# Fitting a nanobody to a winged helix protein

A helical surface that mixes hydrocarbon with charged groups poses a double problem: a binder must cover the greasy parts without stranding the polar ones away from water. The target here was such a surface, on an ArnR1-like winged helix-turn-helix domain-containing protein from unclassified Candidatus Bathyarchaeota. All structures and changes in binding described here were computed, and none was measured.

Target sequence: MIEEKDPINSAVLVSKRSRLEIYLDVLQAIANGTSKATRIMYSANLSWKPLKETLTFLTEKGLIEVKKSRKSKRYYITPKGLRVLEYFKKLQEKIFSSS

Starting nanobody: EVQLVESGGGLVQAGDSLRLSCTASGRTRGINIMAWFRQAPGKEREFVSVIRADYSSIDYADSVRGRFSISADSAKNTVYLQMNSLKPEDTAVYYCAVHHRFLSLHPGRSDRYDHWGQGTQVTVSS

Numbering is sequential along each chain, and residues belong to the nanobody unless marked as the target's. At the start, F102 in the third binding loop, CDR3, lay against target L24, Q28, L85, F88 and K89, with L103 alongside. Each variant was built on the running best and compared with it.

## Variant 1

Y55F and S104V left predicted binding unchanged. Position 55 in CDR2 had no stable contact either way. Position 104 hydrogen-bonded to target Q92 through its backbone, which valine could do as well as serine.

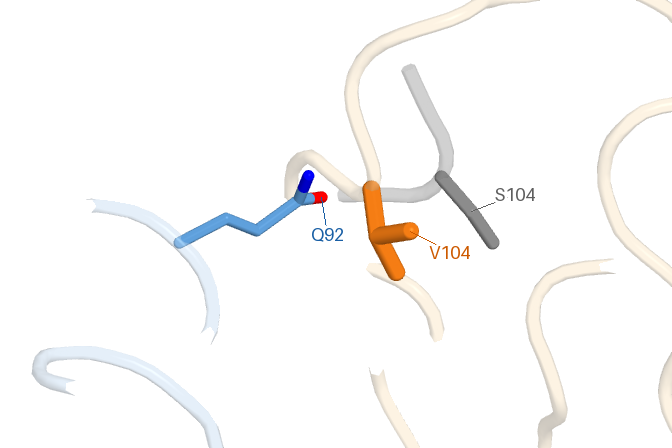
S104V beside target Q92, with the old side chain gray, the new one orange and target residues blue. Here and below, any dashes link polar atoms that lie close in one sampled model; the description keeps to bonds found in a majority of the models.

## Variant 2

G30N, Y55F and S110A were predicted to be harmless together. In CDR1, G30 had grazed target N32, whereas asparagine's amide hydrogen-bonded to target N32 and S43, to no evident advantage. Positions 55 and 110 made no lasting contact.

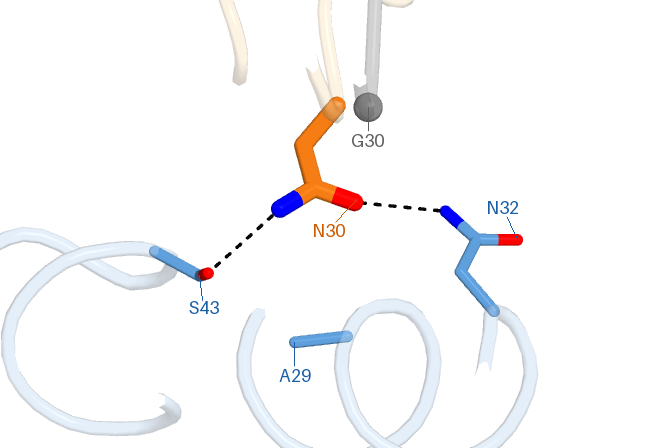
G30N with target A29, N32 and S43.

## Variant 3

D54E and S110A ranked level with the running best. The longer acid in CDR2 kept the salt bridge to target K89 but lost its packing there. The pose shifted, and R52 replaced L105 against target F96, perhaps an even exchange.

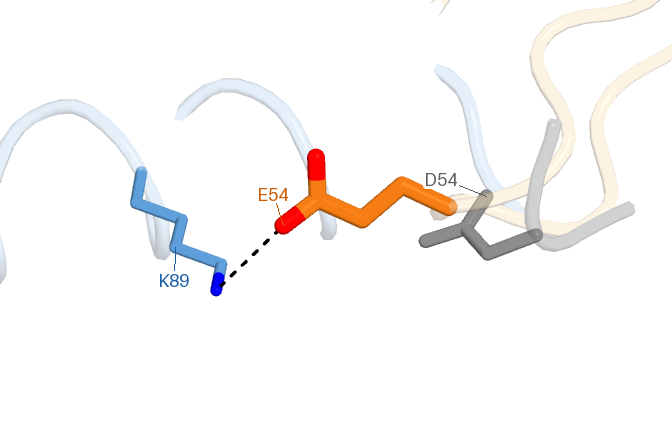
D54E near target K89, with the old binder laid onto the new pose.

## Variant 4

D54E and S57I brought neither a predicted gain nor a loss. The salt bridge to target K89 again survived a shift in pose. S57 had skimmed target E93, while isoleucine rested on target F96, a sensible hydrophobic pairing that did not lift this combination.

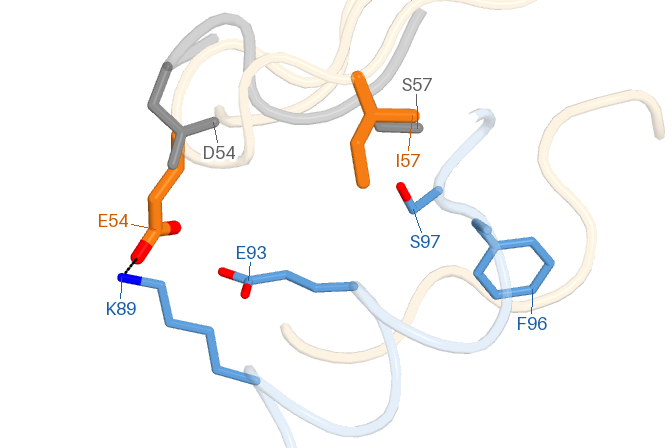
D54E and S57I with target K89, E93, F96 and S97, the old binder laid onto the new pose.

## Variant 5

I33A, S104V and S110A came out ahead in the prediction and became the running best. Positions 33 and 110 had no stable target contact, and position 104 kept its backbone bond, so the effect was probably indirect. In a shifted pose, nanobody N32 hydrogen-bonded to target Q28 and R52 met target F96, although D54 approached the like-charged target E93.

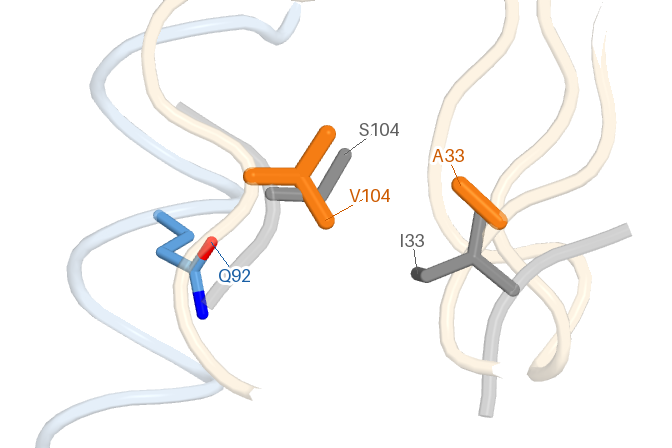
S104V and I33A, with target Q92.

## Variant 6

R29F and V104S gave a predicted loss. R29 had packed on target N32 and hydrogen-bonded to its backbone, a bond that a phenyl ring cannot supply. The variant could not be placed reliably, leaving the cause uncertain.

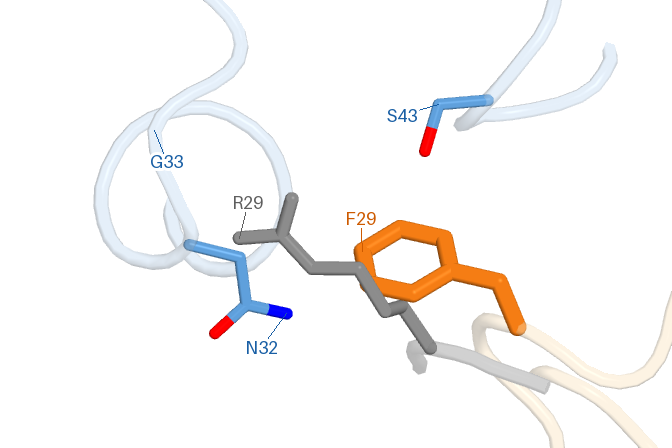
R29F with target N32, G33 and S43.

## Variant 7

With S56Y, R101L and L103T, predicted binding was sharply reduced, and no trustworthy pose emerged. S56 had rested on target E93, R101 had formed a salt bridge with target D25, and L103 had covered target L24 and Q92. Removing the charge and shrinking the hydrophobic side chain were both plausible costs.

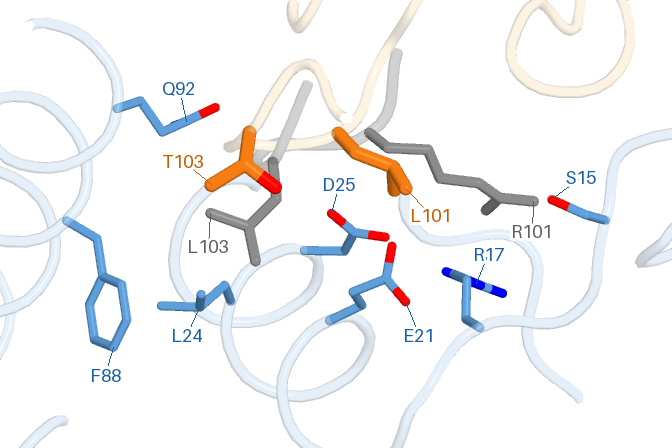
R101L and L103T laid onto the earlier design's pose, near target R17, L24, D25 and Q92.

## Variant 8

N32Y, S57I and H100Q ranked higher and were carried forward. Y32 replaced a hydrogen bond to target Q28 with packing, I57 spanned target Q92 and F96, and position 100 remained marginal. As the pose shifted, R101 gained a salt bridge to target E21 and escaped its close approach to the positive charge of target R17. Both R101 and D111 now hydrogen-bonded to target S15. This polar network may have mattered as much as the new packing.

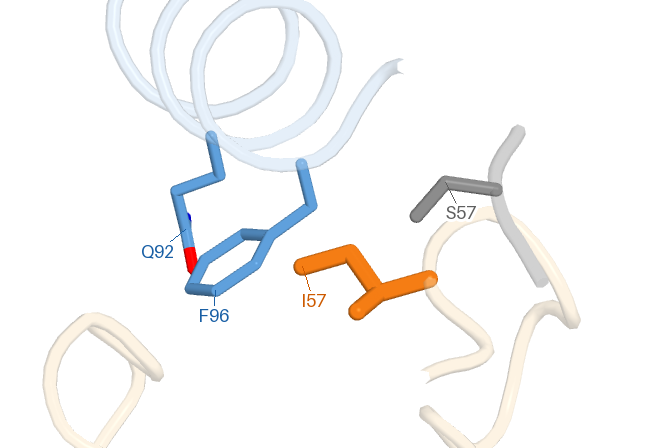
S57I with target Q92 and F96.

## Variant 9

R27T, I57F and P107N produced a large predicted loss, without a dependable pose. R27 had packed on target Y42 and bonded to its backbone, probably beyond threonine's reach. I57 and P107 had both lain on target F96, where a bulkier ring or a polar amide may have fitted poorly.

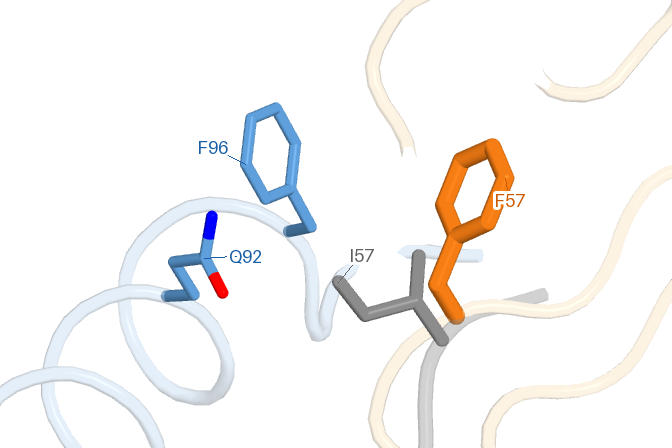
I57F with target Q92 and F96.

## Variant 10

S56G, I57S and P107T came out behind in the prediction. G56 lost contact with target E93, S57 only brushed target F96 and S97, and T107 left target F96. R52 moved onto that ring, but the thinner hydrophobic cover and the loss of R101's salt bridge to target E21 probably outweighed this.

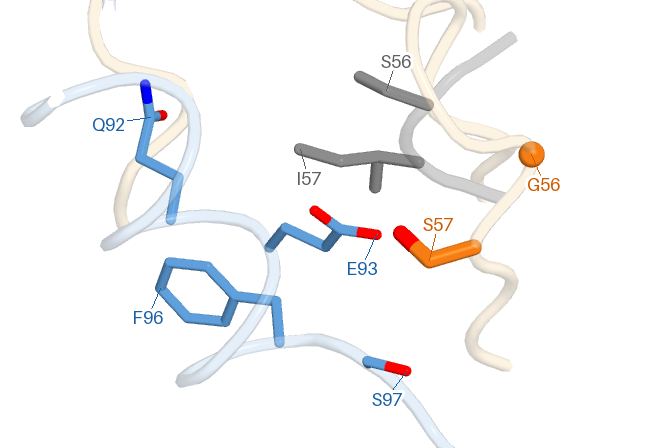
I57S and S56G with target Q92, E93, F96 and S97.

## Variant 11

R52N and D114P were predicted to be very harmful, and the pose became uncertain. R52 had only grazed target K89 and Q92, and D114 target V14, so contacts explained little. Proline's restricted backbone may have distorted CDR3.

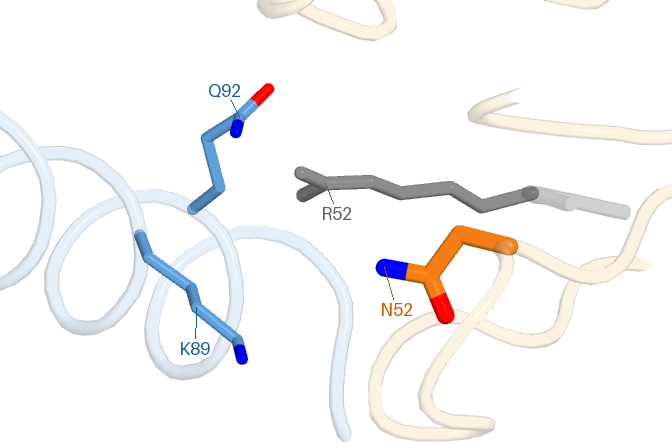
R52N with target K89 and Q92.

## Variant 12

R29D, A53L and D114N improved predicted binding, making a new running best. R29 had by then lost its stable contact, whereas the short aspartate accepted a hydrogen bond from target S43. L53 made no steady contact and N114 still skimmed target V14. The new bond was the visible explanation, though its effect was not isolated.

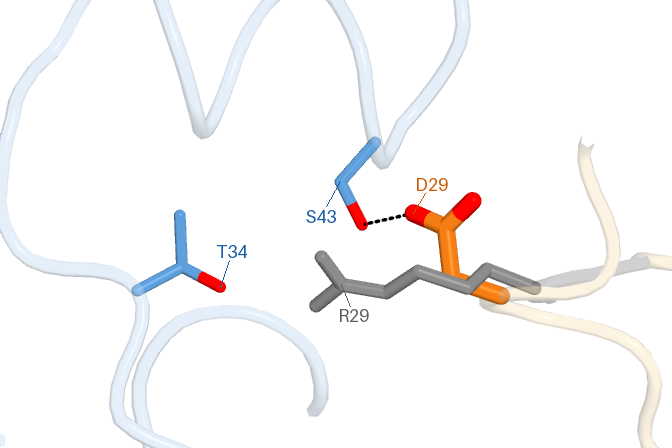
R29D with target T34 and S43.

## Variant 13

D29N, I57M and R101K ranked far lower in the prediction, conservative as they looked. N29 lost the bond to target S43, and M57 kept target F96 but left target Q92. K101 retained the charge yet lost the links to target S15 and E21, suggesting that arginine's longer, branched hydrogen-bond donor mattered. Backbone bonds from F102 to target Q92 and D111 to target S15 also disappeared.

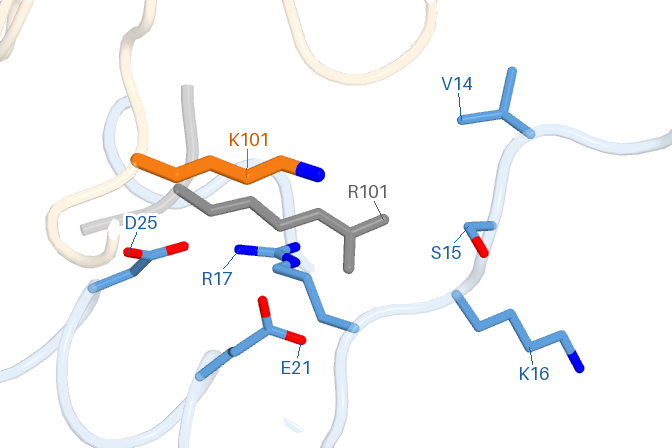
R101K with target S15, R17, E21 and D25.

## Variant 14

A large predicted loss followed D29Y, S56E and L105N. Y29 packed on target S43 instead of hydrogen-bonding, E56 lost contact with target E93, possibly through repulsion, and N105 gave up leucine's packing on target Q92. The pose shifted, breaking the salt bridges from D54 to target K89 and R101 to target E21.

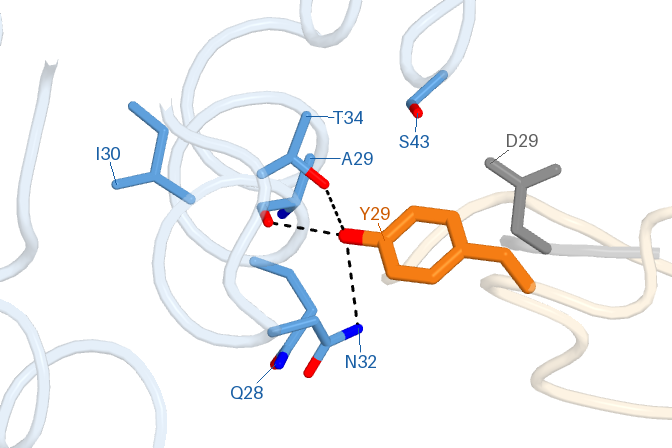
D29Y with target N32, T34 and S43.

## Variant 15

R101K, L105M and Y113S came out far behind in the prediction, with no reliable pose. L105 had packed on target Q92, while Y113 had hardly reached target V14. Lysine may again have failed to link target S15 and E21, though the other mutations could have contributed.

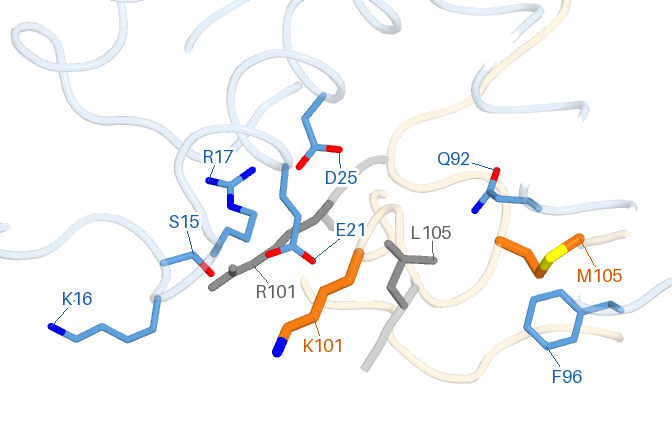
R101K and L105M with target S15, E21, Q92 and F96.

## Variant 16

Y113G and N114I greatly reduced predicted binding and left the pose in doubt. Both original residues had merely brushed target V14. Such slight contacts did not explain the loss, which may have arisen from weakened support for CDR3.

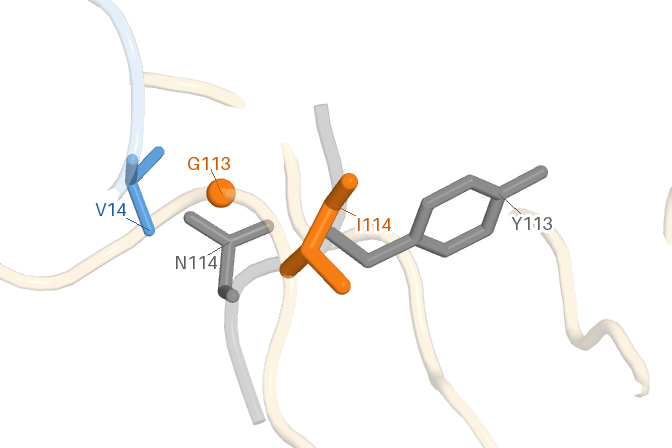
N114I and Y113G laid onto the earlier design's pose, near target V14.

## Variant 17

Y32N, I57S and R101S were predicted to be strongly harmful. The smaller residues at 32 and 57 surrendered packing on target Q28, Q92 and F96. S101 hydrogen-bonded to target D25, apparently a poor substitute for arginine's links to target S15 and E21, and D111 also let go of target S15.

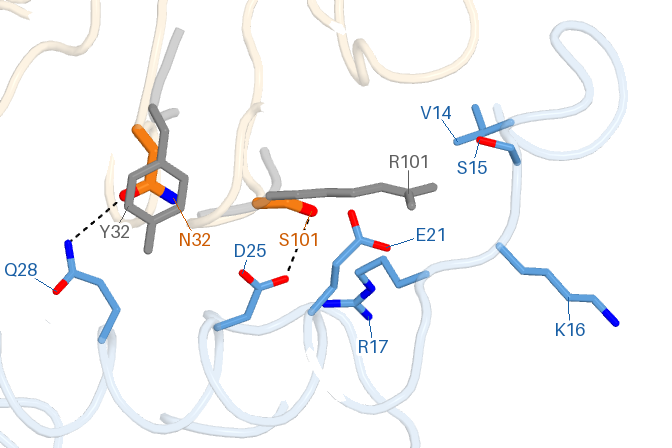
R101S and Y32N with target S15, E21, D25 and Q28.

## Variant 18

G30N and Y55F gave a predicted gain and were kept. Where glycine had made no stable contact, N30 hydrogen-bonded to the backbone of target S43, while position 55 still had no steady partner. R112 gained a bond to target S15, although D54 lost its salt bridge to target K89. The same mutations had made no difference in variant 2, so their value apparently depended on the intervening changes.

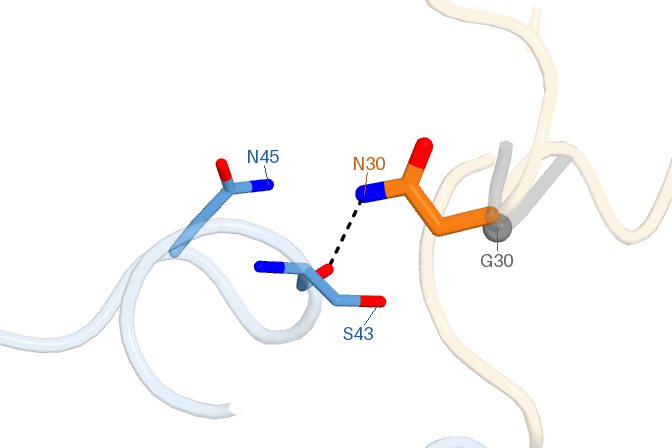
G30N with target S43 and N45.

## Variant 19

D111Y and N114V ranked much lower in the prediction. D111 had packed on target S15 and hydrogen-bonded to it through the backbone, whereas tyrosine only grazed target L13. V114 lost a faint contact with target V14. Backbone bonds need precise placement, which either mutation may have upset.

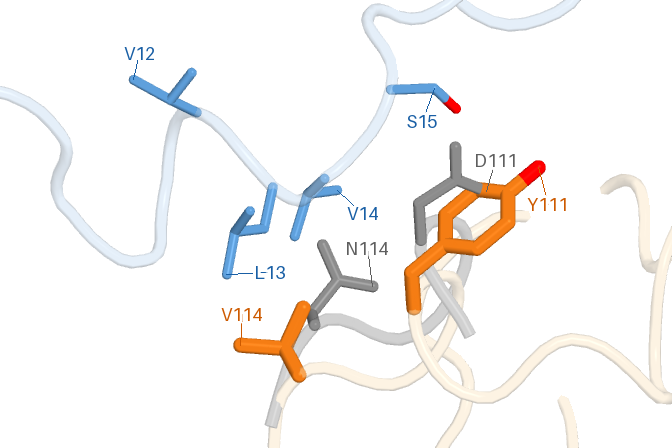
D111Y and N114V with target V12, L13, V14 and S15.

## What the target wants

The overall best was variant 18, which also carried the mutations of variants 5, 8 and 12. It ranked far above the start, with a confidently predicted interface.

Final nanobody: EVQLVESGGGLVQAGDSLRLSCTASGRTDNIYAMAWFRQAPGKEREFVSVIRLDFSIIDYADSVRGRFSISADSAKNTVYLQMNSLKPEDTAVYYCAVHQRFLVLHPGRADRYNHWGQGTQVTVSS

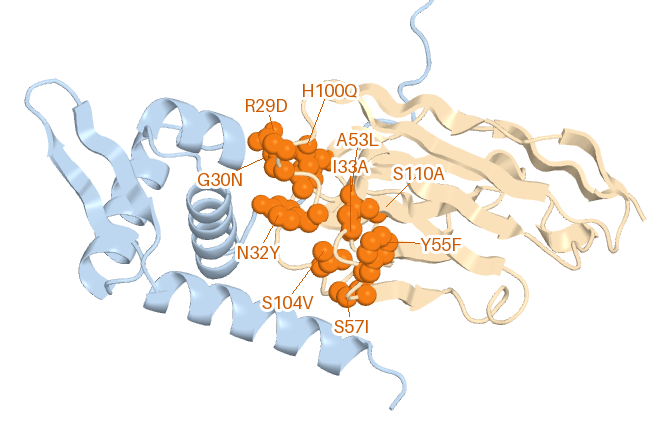
The final complex, with the target pale blue, the nanobody pale orange and side chains that differ from the start as orange spheres.

The predictions favored a hydrophobic center with well-placed polar edges, although mutations always came in groups and F102 was never varied. Aromatic F102 and aliphatic L103 covered the patch around target L24 and F88. I57, L105 and P107 supplied nonpolar cover for target Q92 and F96, and position 104 contributed a backbone bond.

At one edge, the favored designs had arginine at 101 linking target S15 and E21, supported by D111 and R112. At the other, they had short hydrogen-bonding side chains, D29 and N30, at target S43, with R27 on target Y42 and aromatic Y32 on target Q28.

The predictions disfavored combinations that replaced R101, even with lysine, exchanged hydrophobic contacts for polar residues, or put rings at 29 or 111. They also argued for caution at 113 and 114, where large losses accompanied changes to residues that scarcely touched the target.